# A minibinder for a DUF192 domain-containing protein

A tryptophan on the first helix of the target stands out at this binding site, which also takes in a loop rich in glycine and proline. The target is a DUF192 domain-containing protein from Breoghania sp., and the binder has 63 residues in three helices. All structures and effects on binding here are computed, not measured.

Target: MEIWLSGVIHMISRRASRTLSAFWLFSAVFALLLMPGSAQQAAQAAEKGGLTIETSTGRHEFEIEFVARAEDRARGLMYRKAVPEGTGMLFDFYREGPVGFWMKNTYVPLDMIFIRENGAVARVEHRTKPLSEKVIPSGVPVRYVLEVVAGTARKLNIQPGDRVVSEFMSAGK

Starting design: MLTEKERSIMLLFAYVFVQYYESGGRDEEAFREYRKERMPPMPEYKDLFERMTKLLFKELKNQ

Here is the predicted structure of the unmutated complex.
Amino acid sequence: MEIWLSGVIHMISRRASRTLSAFWLFSAVFALLLMPGSAQQAAQAAEKGGLTIETSTGRHEFEIEFVARAEDRARGLMYRKAVPEGTGMLFDFYREGPVGFWMKNTYVPLDMIFIRENGAVARVEHRTKPLSEKVIPSGVPVRYVLEVVAGTARKLNIQPGDRVVSEFMSAGK
Amino acid sequence: MLTEKERSIMLLFAYVFVQYYESGGRDEEAFREYRKERMPPMPEYKDLFERMTKLLFKELKNQ
Repeated sequence: MEIWLSGVIHMISRRASRTLSAFWLFSAVFALLLMPGSAQQAAQAAEKGGLTIETSTGRHEFEIEFVARAEDRARGLMYRKAVPEGTGMLFDFYREGPVGFWMKNTYVPLDMIFIRENGAVARVEHRTKPLSEKVIPSGVPVRYVLEVVAGTARKLNIQPGDRVVSEFMSAGK
Repeated sequence: MLTEKERSIMLLFAYVFVQYYESGGRDEEAFREYRKERMPPMPEYKDLFERMTKLLFKELKNQ
């Protein structure tokens, strides 16, 4: 514990950055908990829609399931028997920040594409190990994560800096 | 001995705290909610996370 604590304190002593806007959103979460699930009831299934990734090899279109509620994000693609090519799941964390993912209860190997609030690909984790409970960090602050079947990112040459566009993302609005 | 899973959890926790702090976050209760939204649900680690949170914010008050 002491070595871990010293390491964390050392990391924060290097540089400090400030954004005051990050903290008012926690109050909004309580308000959302008091609004019993009209959106949940009407859209029990995850919302579905389009997503485009613009890479050096062209524009690549996906049909994705969109999840933003905490319990939907936590389930993700768990228990799925297959994730067809050209489909995936887009996760929204509301604000740019650190996120961690894992492959708990997840049978299909995935590529995890970490996306900044502005729609830029920040990082790609290739071919995650099914059922692994090792946490996979975003490495940098992101708002969105796109999960697709493993091999997709290499096949389409999805790279950091590539642009992701979807009706579910607020980037460029 | 820490397992690979346990090491990854503690490293993610540290990363989440550092990003919260660097974004200007200073409130212990707000950090508890921030962490819960950024990490997978891990009820078996609830006491560990609480202990790590208390240690971090106690150390910050001593600076």

The binder's first and third helices meet the target's W4, while its R38 hydrogen-bonds to the loop around the target's P98. Mutations are always in the binder, and each variant is made from, and compared with, the working design, the best so far.

## Y15A+Y20F

This variant looks like a worse predicted binder than the working design. The binder's Y15 rests on the target's P98 and V140 and hydrogen-bonds to backbone at G139 and V140, which alanine is too short to reach. Binder residue Y20 has no steady contact. The variant cannot be placed reliably, so the cause stays open.

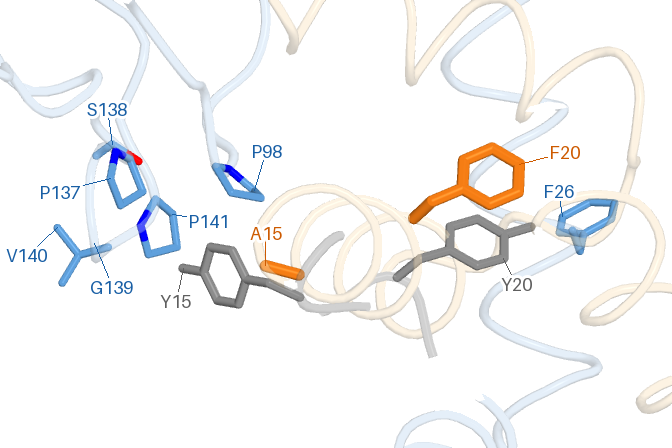
Y15A+Y20F near the target's P98, G139 and V140, with old side chains gray, new ones orange and target residues blue. In every panel, a dashed line is a polar contact in that particular model; the text goes by what most predictions agree on, which may be fewer bonds.

## A14G+L55E

These mutations lower predicted affinity and leave the pose uncertain. The binder's A14 sits against the target's W4, and its L55 against the target's M1. Glycine removes a methyl group and glutamate brings charge to a nonpolar contact, so either could contribute.

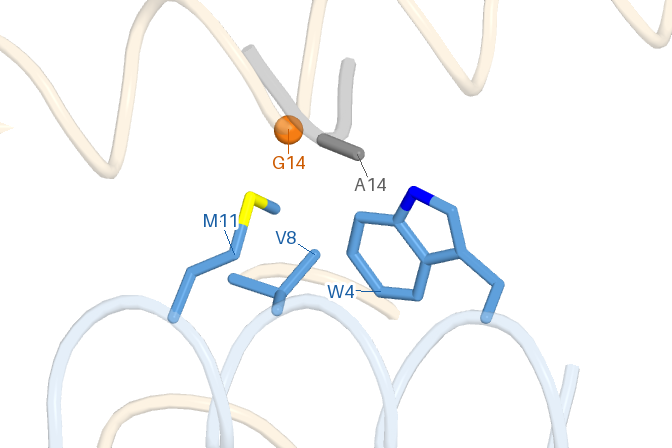
A14G beside the target's W4, V8 and M11.

## V16Y+S23Q

This pair weakens computed affinity, and no dependable pose emerges. The binder's V16 touches the target's P98, whereas its S23 makes no lasting contact. Tyrosine may be too bulky so close to the loop.

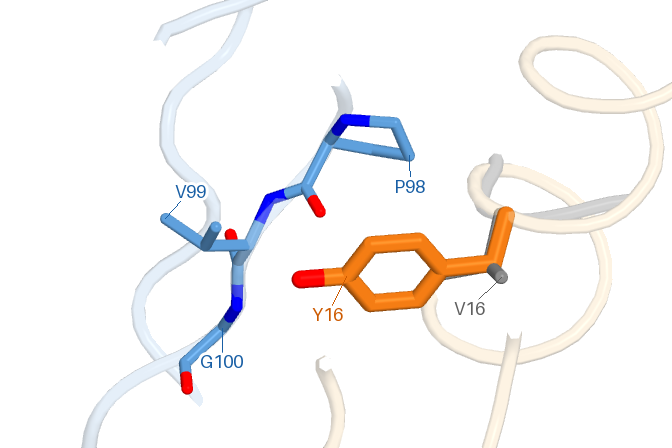
V16Y, overlaid on the earlier pose, near the target's P98, V99 and G100.

## K5N+P41I

The prediction here is a probable loss in affinity, with no clear binding position. Asparagine gives up the salt bridge from the binder's K5 to the target's E133. Isoleucine replaces a rigid loop proline that leans on the target's A74. Their effects cannot be separated.

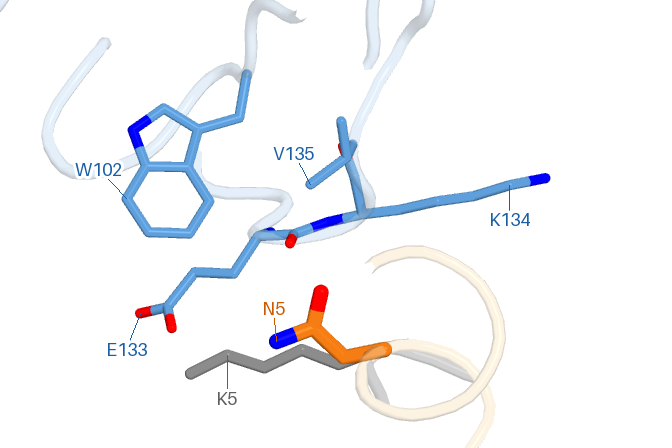
K5N, overlaid on the earlier pose, near the target's E133, K134 and V135.

## A14F+R38A

This variant is modelled as a poorer binder, without a trustworthy pose. Phenylalanine may crowd the target's W4 where a methyl group fits. Alanine also removes the arginine side chain, a good hydrogen-bond donor, from a position that bonds to the target's backbone at F93 and R95.

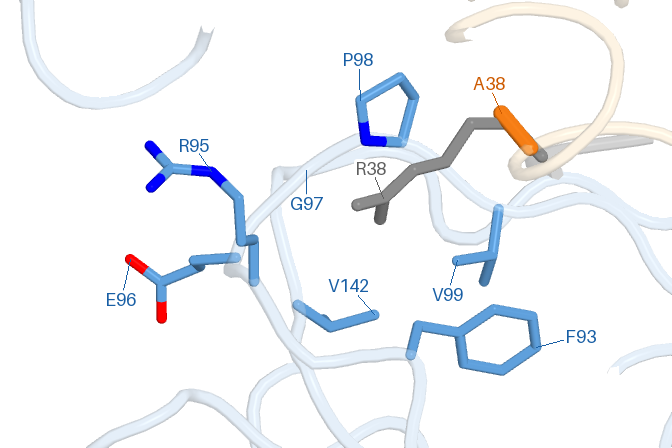
R38A, overlaid on the earlier pose, near the target's F93, R95 and P98.

## S8N+I9T

These changes reduce expected affinity. The binder's S8 hydrogen-bonds to the backbone of the target's V135, and its I9 grazes the same residue. A longer polar group and a less hydrophobic neighbor might fit poorly, but the pose is too uncertain to tell.

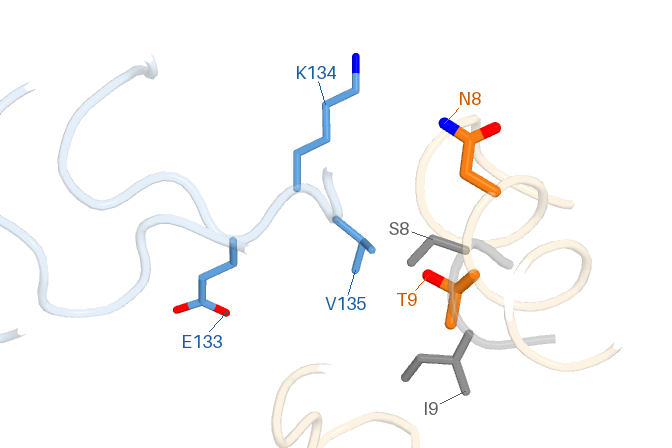
S8N+I9T beside the target's E133, K134 and V135.

## Y15A+A30E

Predicted binding weakens, and the placement is unreliable. Alanine again removes the tyrosine that reaches the target's G139 and V140, while binder position 30 has no regular contact. Two losses with Y15A suggest that the tyrosine helps the starting design, though neither isolates it.

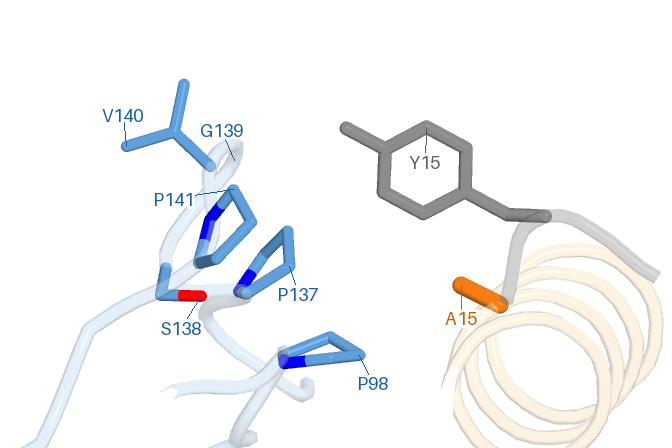
Y15A near the target's P98, G139 and V140.

## M10A+Y21F

The computed outcome is likely a drop in affinity, with no settled pose. The binder's M10 lies against the target's W4, and its Y21 against the target's I12. Alanine sheds much nonpolar surface and phenylalanine only a hydroxyl, making M10A the likelier, but unproven, cause.

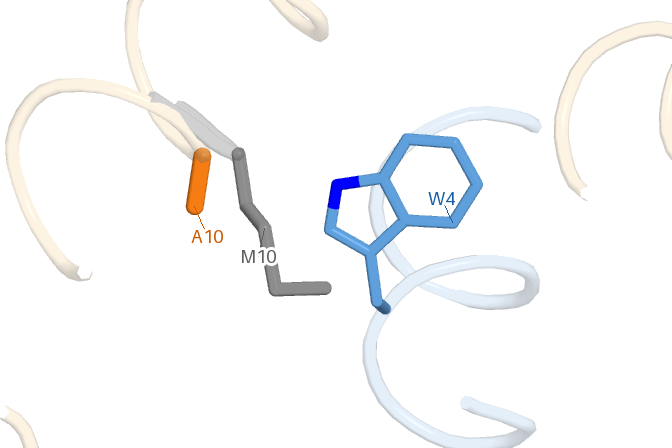
M10A, overlaid on the earlier pose, beside the target's W4.

## K5N+V16I

This variant looks like a better predicted binder and becomes the working design. The binder's N5 trades the salt bridge for hydrogen bonds to the target's backbone at E133 and V135, and rests on K134. An amide suits exposed backbone because it can both donate and accept. Isoleucine keeps the contact with the target's P98 while adding only one carbon.

Nearby, the binder's I9 settles on the target's V135, L12 shifts from V135 to V99, and Y15 gains M11, while R38 stops packing against P98. Neither mutation earns sole credit, but the earlier K5N+P41I loss evidently does not rule out asparagine.

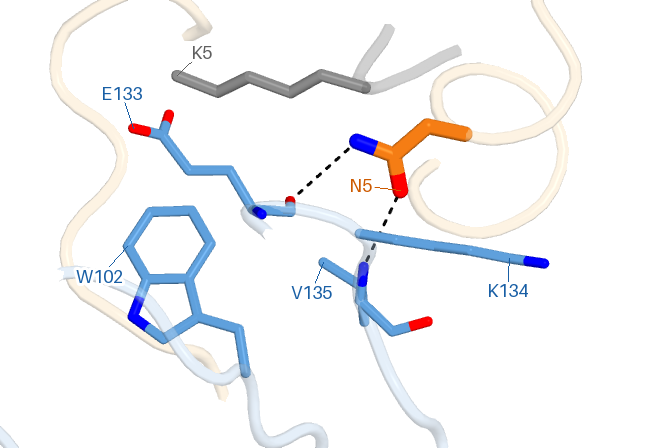
K5N beside the target's E133, K134 and V135.

## Y15F+P41V

Predicted affinity stays about level, so the working design stands. Phenylalanine keeps the tyrosine's contacts with the target's M11 and P98, suggesting that the hydroxyl is dispensable in this background. Valine loses the target's A74 and only brushes W102.

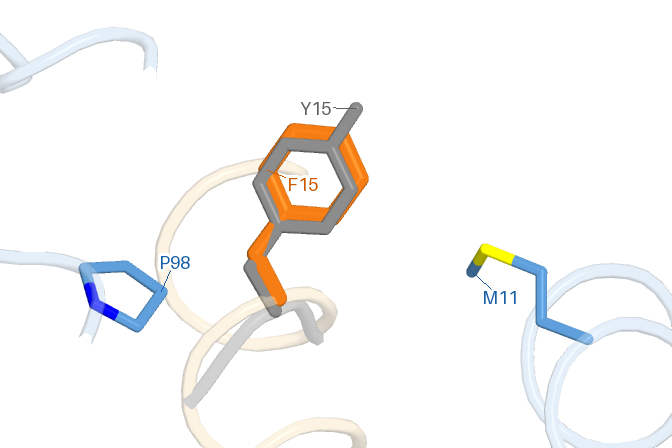
Y15F beside the target's M11 and P98.

## R26Q+Q63I

This pair leaves computed affinity essentially as is and is not kept. The binder's Q26 gains a glancing contact with the target's F23, and its terminal I63 sits more fully on the target's I9 than glutamine does. Such peripheral contacts appear to add little.

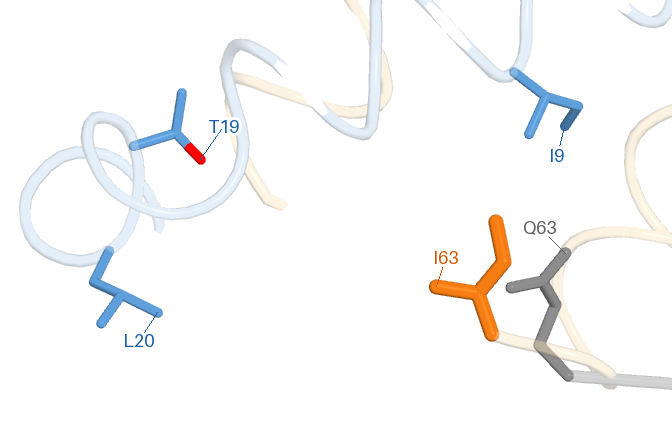
Q63I near the target's I9, T19 and L20.

## R38L+L56N

The prediction is a large loss in affinity, with no credible pose. In the working design, the binder's R38 hydrogen-bonds to the target's backbone at F93, R95, G97 and P98, and a leucine side chain offers no such bonds. Asparagine meanwhile puts a polar group where the binder's L56 nestles against the target's W4, L5 and V8. Both are plausible causes.

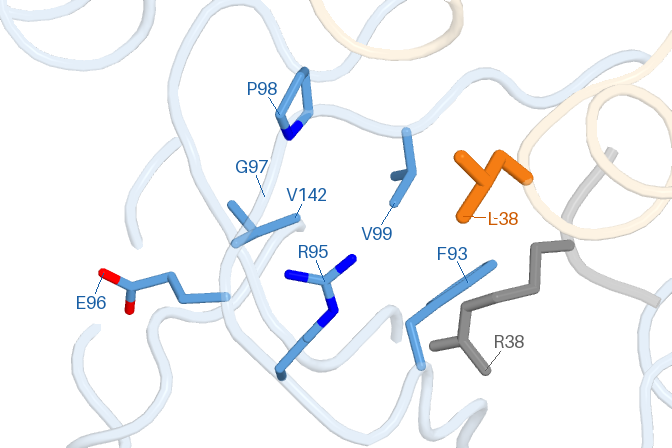
R38L near the target's F93, R95, G97 and P98.

## E37W+Q63L

This variant is expected to bind less well than the working design. Tryptophan keeps the backbone hydrogen bond to the target's R73 and adds packing against A70, R73 and Y94, while leucine rests on the target's I9. These added contacts do not explain the loss, though removing a negative charge near R73 might.

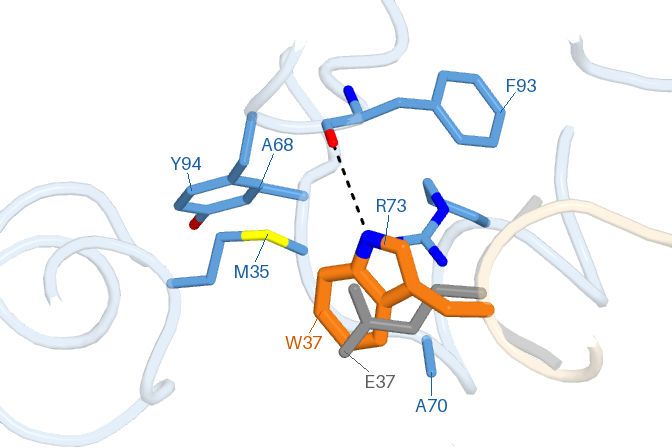
E37W near the target's A70, R73 and Y94.

## N5E+Y15A

Together these lower modelled affinity. Glutamate loses the asparagine's backbone hydrogen bonds and only skims the target's E133, a like charge. Alanine keeps the target's P98 but loses M11. The binder's E4 also loses a salt bridge to the target's K134, and its I9 and L12 come off V135 and V99, suggesting that this end of the helix loosens.

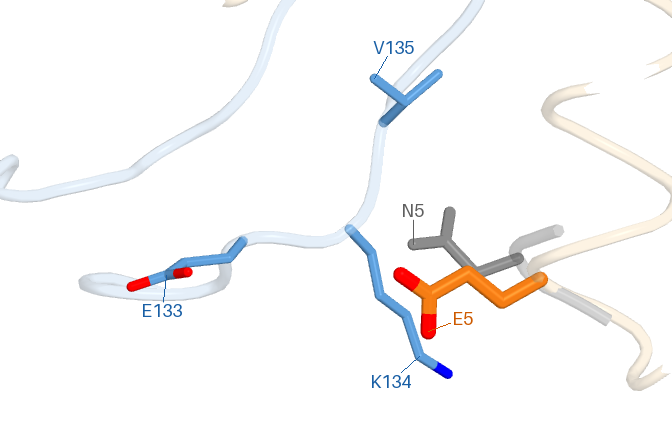
N5E beside the target's E133, K134 and V135.

## L2Y+Y15A

This pair greatly improves predicted affinity and becomes the working design. The binder's L2 has no steady contact, and tyrosine only just reaches the target's M1. Alanine again keeps P98 and gives up M11. Elsewhere, the binder's V18 gains the target's R15, and its E37 forms a salt bridge with the target's R73.

The mutated residues' own contacts do not explain so large a gain, though a smaller residue 15 may let the binder reseat. Y15A also appears in three losing variants, so its effect may depend on the mutations around it.

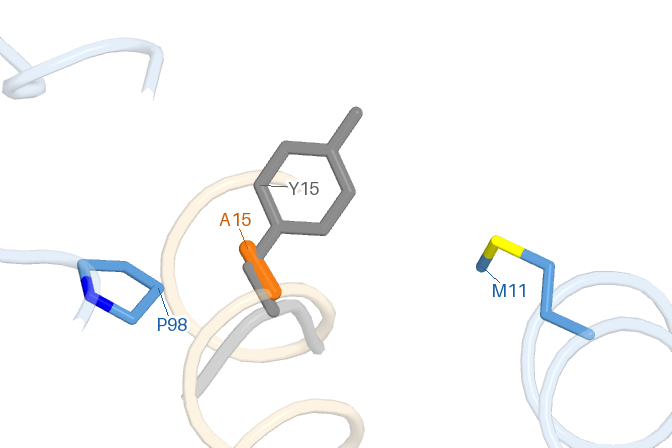
Y15A beside the target's M11 and P98.

## A14G+Q19N

The prediction shows probably no real difference, and the working design stays. Glycine thins the contact with the target's W4 to a light touch on W4 and V8, asparagine holds on to P98, and the binder's V18 loses the target's R15. Glycine seems tolerable here, which hints that L55E matters in the earlier A14G+L55E loss, although the backgrounds differ.

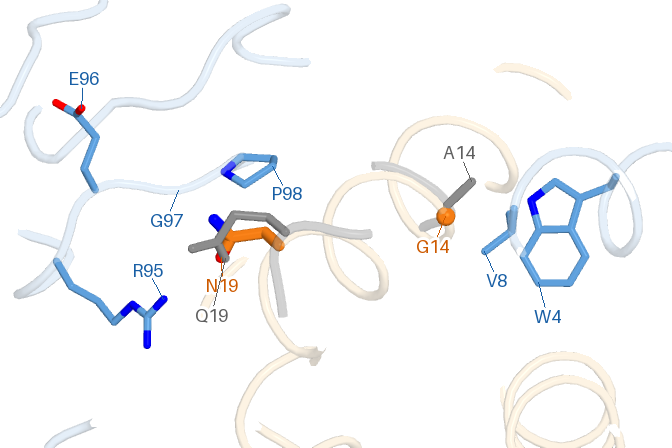
A14G+Q19N near the target's W4, V8 and P98.

## The final design

The best design overall carries L2Y+K5N+Y15A+V16I. It has a confidently modelled interface and is predicted to bind far better than the start.

Final design: MYTENERSIMLLFAAIFVQYYESGGRDEEAFREYRKERMPPMPEYKDLFERMTKLLFKELKNQ

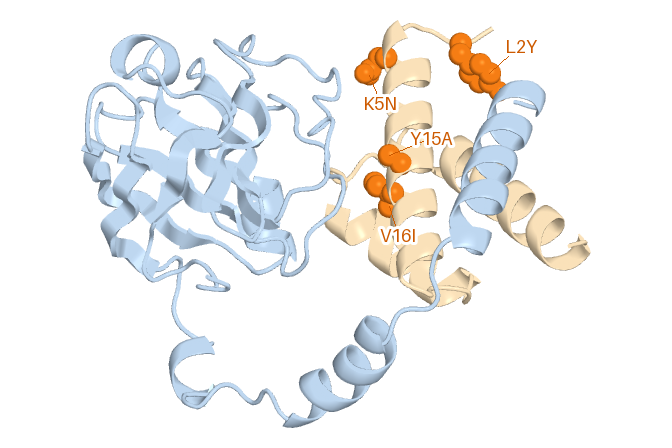
The final complex, with the target pale blue, the binder pale orange and side chains that differ from the start as orange spheres.

## What the target wants

Because every variant changes two residues, these preferences are inferences. The predictions favor nonpolar cover for the target's first helix, from M1 and W4 through I12, supplied by the binder's M10, F13, F17, V18, M52, L55 and L56. Small residues suit binder position 14, and the target's P98 accommodates the binder's compact A15 and I16.

Exposed target backbone favors hydrogen-bonding side chains: the binder's R38 at the loop from F93 to P98, and its N5 at E133 and V135. The binder's P40 and M42 cover the target's W102, and its E22 and E37 pair with the target's R15 and R73.

The predictions argue against losing the binder's R38, putting polar residues at 55 or 56, placing large aromatics at 14, 16 or 37, and setting an acid at position 5 beside the target's E133. Extra nonpolar contact at the binder's C-terminus brings no evident predicted gain.